The target is NADH dehydrogenase subunit E from Rhodobacterales, possibly a single domain of it.

Target sequence: MRRPLFPVLACALALSACAAPAPPPVLPAGVTEADLGVFRAAVVEAGCRVTNDTEAAVVEARTDLDPARLRGVVEYLGRTGELVDAGPGGFALRTGPCG

Starting nanobody, numbered sequentially like the target: EVQLVESGGGLVEAGGSLRLSCVASGLTSRILHRAWFRQVPGQEREFVSHILFGGFFTYYADSVKGRFTISRDNAKNAMYLQMNELKPDDTAVYYCAAKIGFTPGATKDSKFEFWGQGTQVTVSS

Modelled complex:
């Protein structure tokens, strides 16, 4: 008799990777589509991930977003699933050239 | 400048639960990383849990995974640590920590700029 394999790909394995809702959420206050574009381009230039000081410095140098807008951008792109978990305190972009 | 204040520590029997709170004040809109660390006197500070301010990226030390849950309430500038199935080995002073910017390595205490005063958690057997 074969046991049923019930591999639950729990949200625990998808830590921070797929929490974004399916329909496009409303942009956070103070965040524009241009802000999203600048941030996406900065992450592409960093190598499609931000997981170390060098990659973080690329993003910080290429954006002019203040910390409140950066939080809004990260929250939005995490909600849409464009940013996924890439280790402790790190994330990766999964869209555009990084897809 | 950012100030962090922990609360919710106390004495609890093994198997019990506690919920720690960390309320931030000052220039809190600049914070991207928040974390919990803990320390037993005479030992190095140990990473417990991390949350990226967007709320979607959480991370846990292996020793607490499945028992502890980090969360946030942005309206209150608060971060929480729900601690379930507590063990005597969880006895420590718990600190909340915060940093500005994208610098990864959020499991190393040297990466964090702002720290609370700590709250004692004691788990009796």

The structures and binding outcomes described here all came from computational prediction, and none was measured.

The first design made the mutation T28Q in the nanobody's CDR1, and predicted binding was essentially unchanged. The threonine had only grazed the target's R71, while the glutamine formed a backbone hydrogen bond to it. Such a bond needs no particular side chain, which may be why glutamine offered no advantage. The starting nanobody remained the parent sequence.

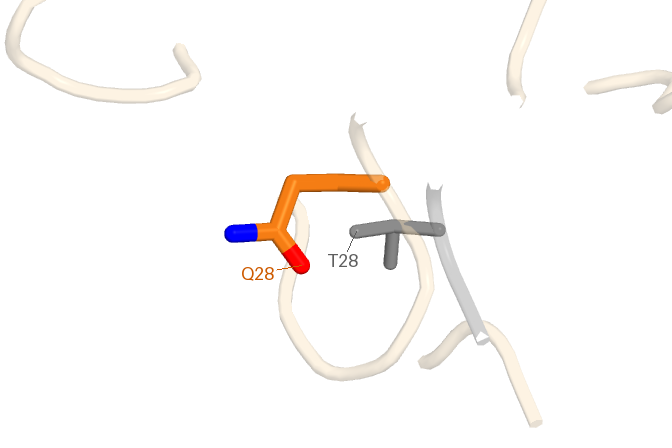
T28Q, with no target residue near enough to draw; close-ups show the old side chain in gray, the new one in orange and target residues in blue. Dashes in these pictures mark polar contacts in a single prediction; the text counts only contacts that most of the models share.

F102L, in CDR3, improved predicted binding by a wide margin. The phenylalanine had sat in a largely hydrophobic pocket formed by target residues F39, V50, A56, V59, E60, L70, V74 and F91. Leucine touched only V59, E60, L70 and F91, but kept the backbone hydrogen bond to E60. Nearby, the binder's I100 gained contact with target P67, and its P104 left target V50. The smaller, more flexible side chain may have let the loop settle more comfortably. This design became the parent sequence.

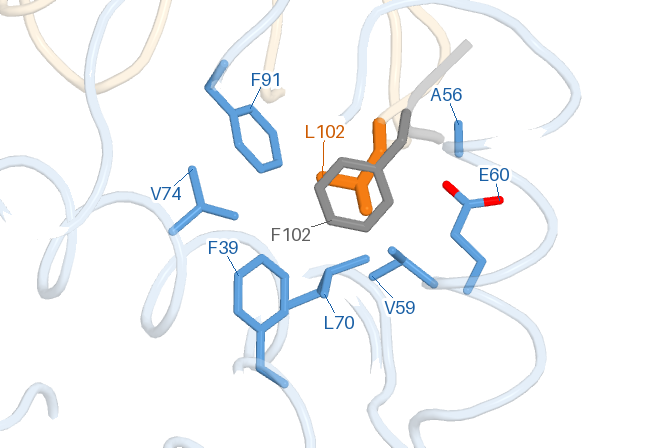
F102L among target residues F39, A56, V59, E60, L70, V74 and F91.

L32A+F57Y came out far behind in the prediction. In the parent sequence, L32 of CDR1 rested against the target's R71, and F57 of CDR2 lay across the target's L83, V84, D85 and F91. The mutated nanobody could not be placed reliably on the target. Either the lost bulk of leucine or the added hydroxyl of tyrosine could have been responsible, and both mutations were dropped.

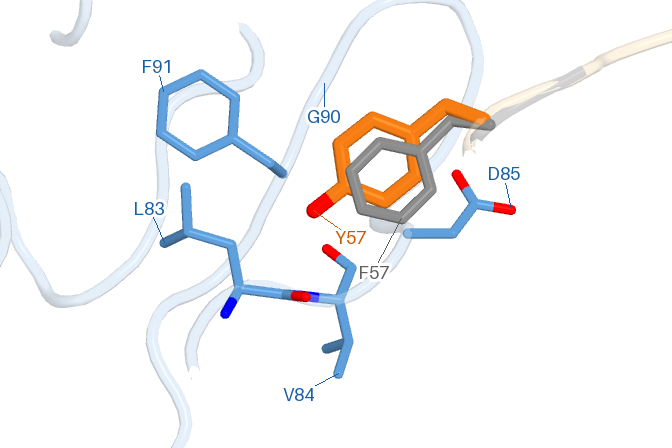
F57Y with target residues L83, V84, D85, G90 and F91.

With Y59K in CDR2, predicted binding was sharply reduced. The tyrosine had leaned on G87 and P88 in a target loop, and with lysine no trustworthy binding arrangement emerged. Aromatic rings stack well against proline, and a flexible, charged chain was probably a poor substitute for that flat surface.

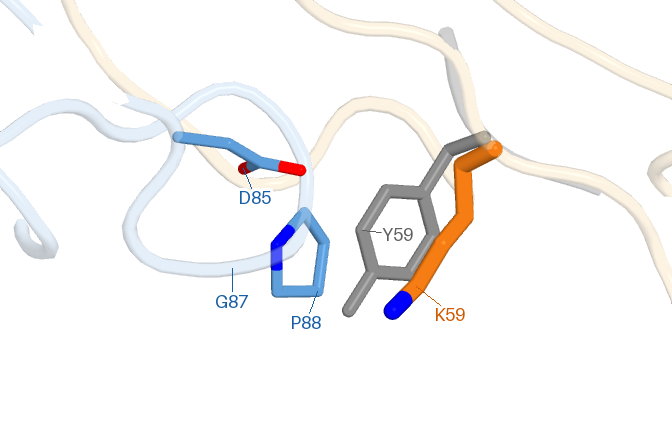
Y59K beside target residues D85, G87 and P88.

The next design, F56P+G105R, fell behind the parent sequence in the prediction. F56 in CDR2 had contacted the target's R79, whereas proline found no lasting partner. In CDR3, arginine replaced a glycine that had no consistent contact, and it only brushed target D53 and P88. Lost packing may explain the result, although both mutations could also have restricted their loops' backbones.

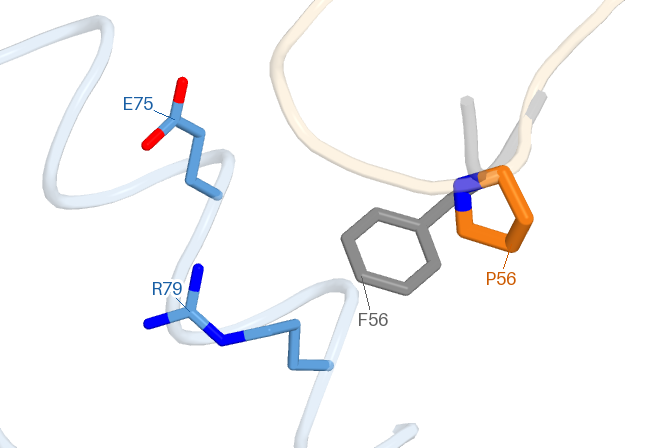
F56P with target residues E75 and R79.

F56D+F57S, which replaced neighboring aromatic rings in CDR2, reduced predicted binding. The aspartate made no stable contact, even though the phenylalanine it replaced had touched the target's positively charged R79. The serine hydrogen-bonded to target D85 and sat against it, but gave up F57's contacts with L83, V84 and F91. Together, the mutations may have removed too much hydrophobic surface.

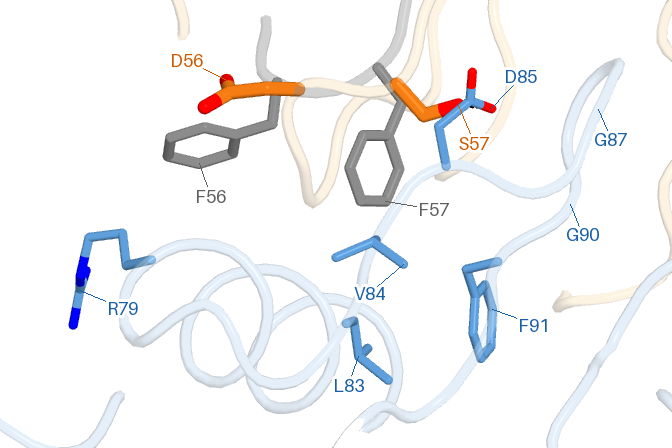
F56D+F57S with target residues including R79, L83, V84, D85 and F91.

Predicted binding stayed about level with S29D+F56I. In CDR1, aspartate kept the backbone hydrogen bond that serine had made to the target's R71, without adding a salt bridge. Isoleucine at 56 lost the contact with target R79 and just reached G78. Unlike the designs with proline or aspartate there, this one retained a sizable hydrophobic side chain, which may have been enough. The parent sequence was kept.

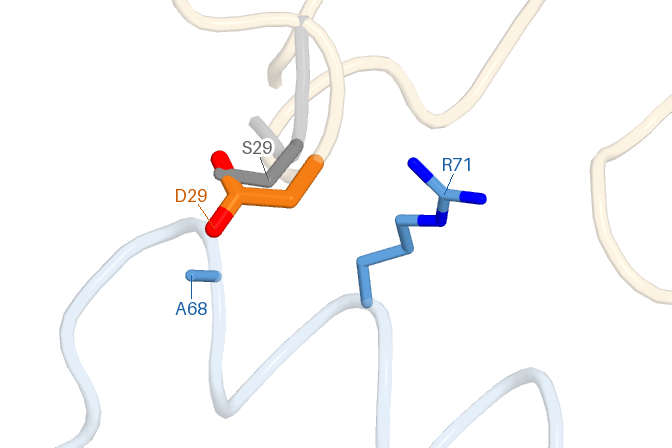
S29D near target residues A68 and R71.

The CDR3 pair G101N+T107I led to a large drop in predicted binding. Asparagine, like the glycine before it, hardly touched the target's E60, and isoleucine made weaker contact with target P88 than threonine had. Elsewhere in the loop, I100 lost target P67, and P104 exchanged target G89 for V50. These shifts suggest a distorted CDR3, perhaps because it needed glycine's flexibility, though neither mutation was tested alone.

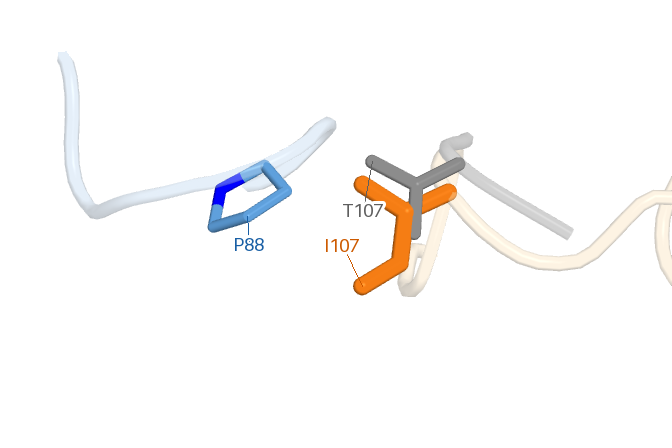
T107I next to target residue P88.

Y59I finished well behind in the prediction. Isoleucine still packed against the target's P88 but lost the tyrosine's contact with G87. Taken with the lysine result, this suggests that hydrophobicity alone was not enough, and that the position benefited from the reach and flat face of the ring.

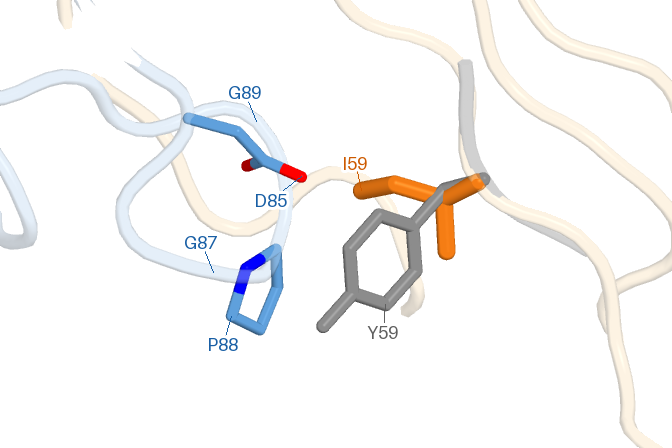
Y59I with target residues D85, G87, P88 and G89.

A106Y, in CDR3, lowered predicted binding. Alanine had lightly touched the target's P88 and G89, while tyrosine pressed against G89 alone. The contacts do not clearly explain the loss, though a long, rigid ring may have fitted awkwardly against this loop.

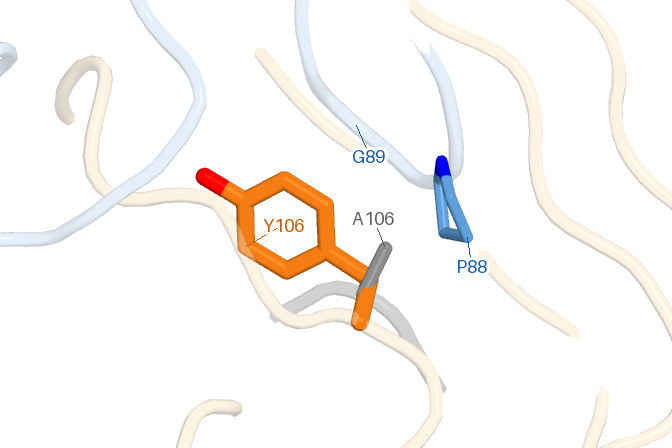
A106Y beside target residues P88 and G89.

F57S+A106I came out ahead in the prediction. Serine at 57 traded the phenylalanine's broad packing for contact with the target's D85 and hydrogen bonds to D85 and the backbone of G90. Isoleucine at 106 turned alanine's light touch into packing on both P88 and G89 of the target. Meanwhile, the binder's F56 left target R79 and gained V74, L83 and V84, taking over some of the surface F57 had covered.

That shift may explain why serine fared differently here than alongside F56D, where no ring remained to fill the space. The gain cannot be assigned to either mutation alone, and both were carried into the new parent sequence.

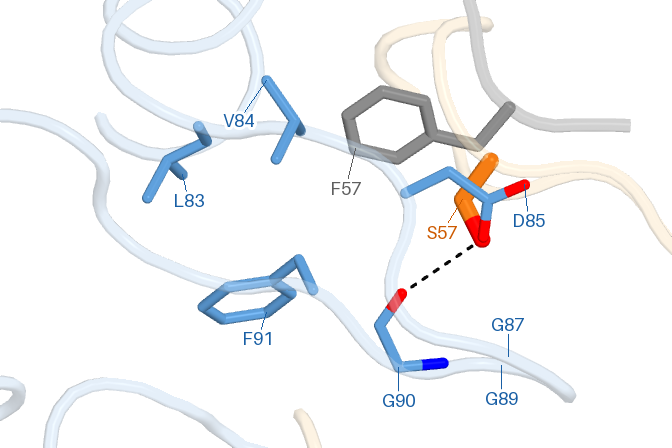
F57S with target residues including L83, V84, D85, G90 and F91.

K108R made no appreciable difference to predicted binding. Neither lysine nor arginine at this CDR3 position held a consistent contact with the target, and the positive charge was conserved. The parent sequence kept its lysine.

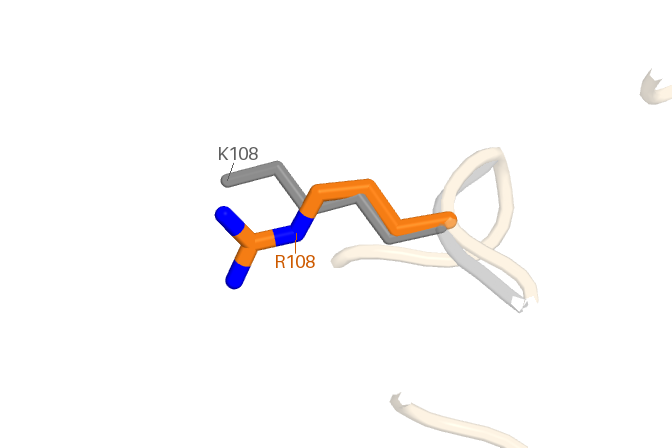
K108R, with no target residue close enough to be drawn.

Predicted binding was reduced by F56Y. In this parent sequence, the phenylalanine nestled among target residues V74, G78, L83, V84 and F91. Tyrosine added a hydrogen bond to the backbone of V74 and retained the other contacts except F91. The new bond apparently did not repay the cost of putting a polar hydroxyl into a hydrophobic patch.

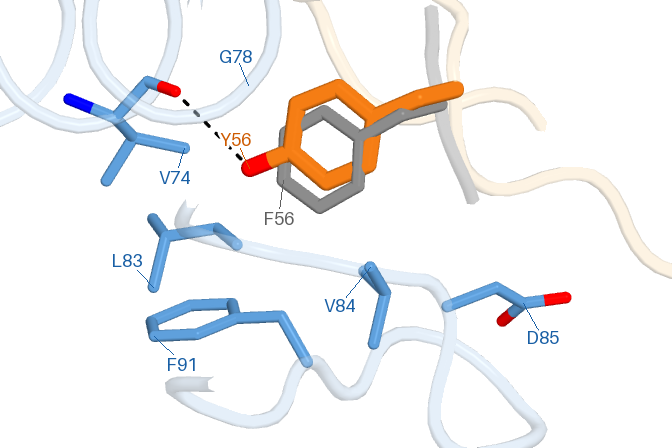
F56Y among target residues V74, G78, L83, V84, D85 and F91.

P104K, in CDR3, put the design far behind in the prediction. Proline had fitted against the target's T51, N52 and G89. Lysine packed on V50 and N52, and formed a backbone hydrogen bond to D53 and another bond to the backbone of G89. However, the binder's H33 lost contact with G89, and its K111 lost a salt bridge to D53. Proline's rigidity had probably held the loop in a shape that supported the surrounding interface.

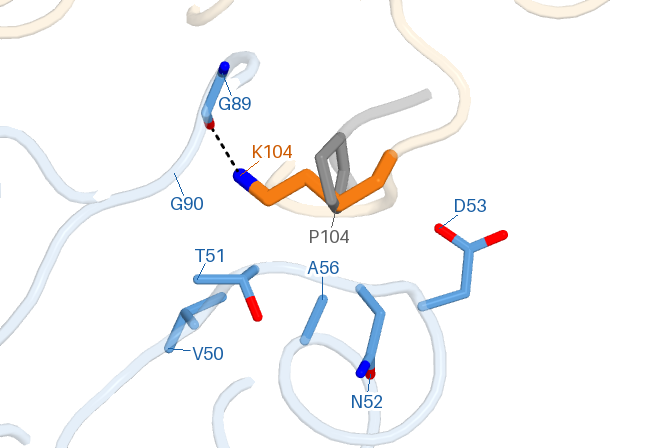
P104K with target residues including V50, T51, N52, D53 and G89.

T103S+K108R, both in CDR3, improved predicted binding. Threonine at 103 had simply rested against the target's D53, whereas serine hydrogen-bonded to it. Arginine at 108 again had no regular partner on the target. Because K108R alone had changed little, the serine was the likely source of the gain, perhaps because its hydroxyl could turn more freely toward the carboxylate. Both mutations entered the parent sequence.

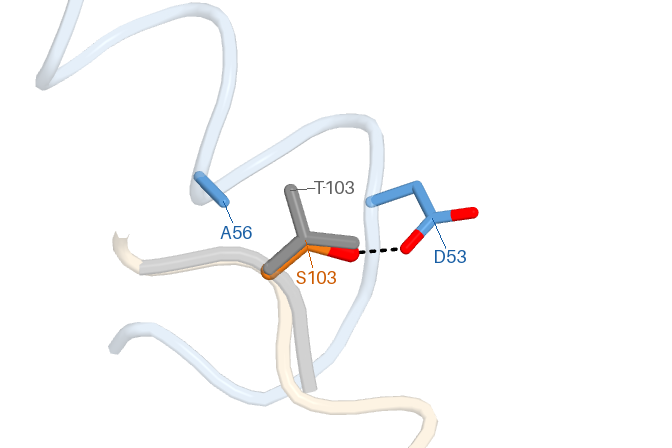
T103S beside target residues D53 and A56.

For I31L+G101F, predicted binding fell steeply. Leucine in CDR1 lost the backbone hydrogen bond that I31 had made to the target's R71, and phenylalanine at 101, for all its size, still only skimmed target E60. The binder's L102 shifted from target A56 toward V50 and its S103 packed on D53, while L32 lost target V74 and S57 lost its bond to target G90. This again fitted a need for glycine at 101, although I31L may have shared the blame.

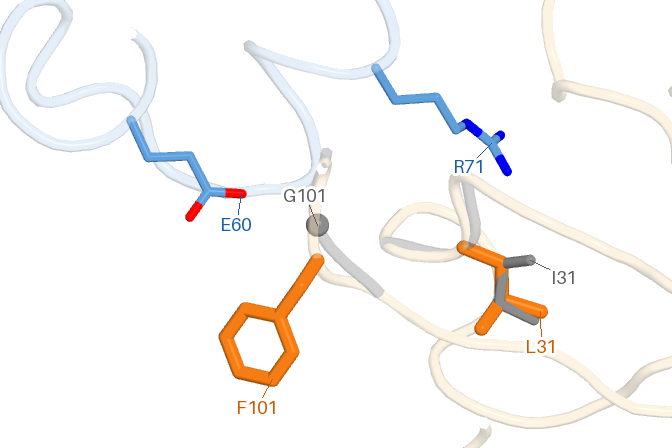
I31L+G101F with target residues E60 and R71.

L32F+T58H left predicted binding roughly where it was. Phenylalanine at 32 stayed on the target's R71 and exchanged V74 for L70, while histidine at 58 in CDR2 touched target D85 as faintly as threonine had. In CDR3, S103 gained packing on target D53 and L102 lost target A56. The exchanges seem to have balanced out, and neither mutation was kept.

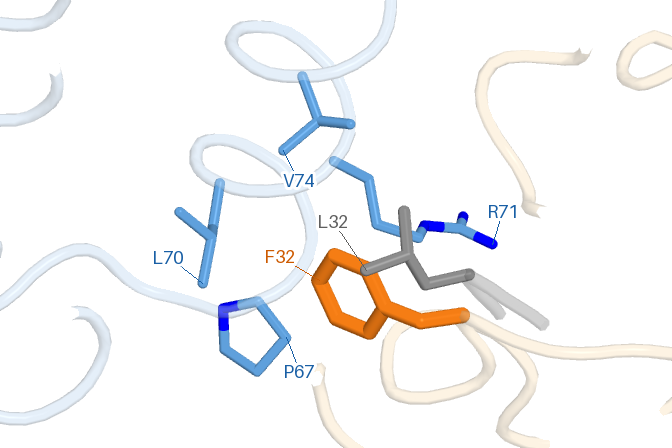
L32F with target residues P67, L70, R71 and V74.

The best design overall carried F57S+F102L+T103S+A106I+K108R. It came out far ahead of the starting nanobody in the prediction, with moderate confidence in its modelled interface.

Final sequence: EVQLVESGGGLVEAGGSLRLSCVASGLTSRILHRAWFRQVPGQEREFVSHILFGGFSTYYADSVKGRFTISRDNAKNAMYLQMNELKPDDTAVYYCAAKIGLSPGITRDSKFEFWGQGTQVTVSS

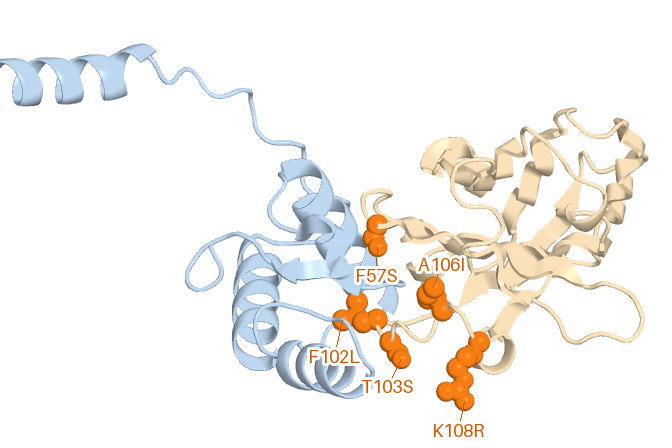
The final complex, with the target in pale blue, the binder in pale orange and side chains that differ from the start as orange spheres.

Against this target, the predictions favor hydrophobic side chains that fit over those that are merely large. Leucine suits binder position 102, in the pocket around target V59, L70 and F91, with its backbone bonded to E60. Phenylalanine suits position 56, on the patch around target V74, L83 and V84. The target's P88 and G89 loop is best met by tyrosine at 59 and, in combination with serine at 57, isoleucine at 106.

The preferred polar contacts come from serines at 57 and 103, facing target D85 and D53, along with the salt bridge from binder K111 to D53. CDR1 holds the target's R71 through backbone hydrogen bonds and a bulky hydrophobic residue at 32, while positions 28, 29, 58 and 108 appear more tolerant of change.

The predictions favor keeping proline at 104 and probably glycine at 101, both of which seem to shape CDR3. They argue against lysine or isoleucine at 59, tyrosine at 56 or 106, and removing both CDR2 rings at 56 and 57 together. An added hydrogen bond is not expected to help if it disturbs the packing or loop shape around it.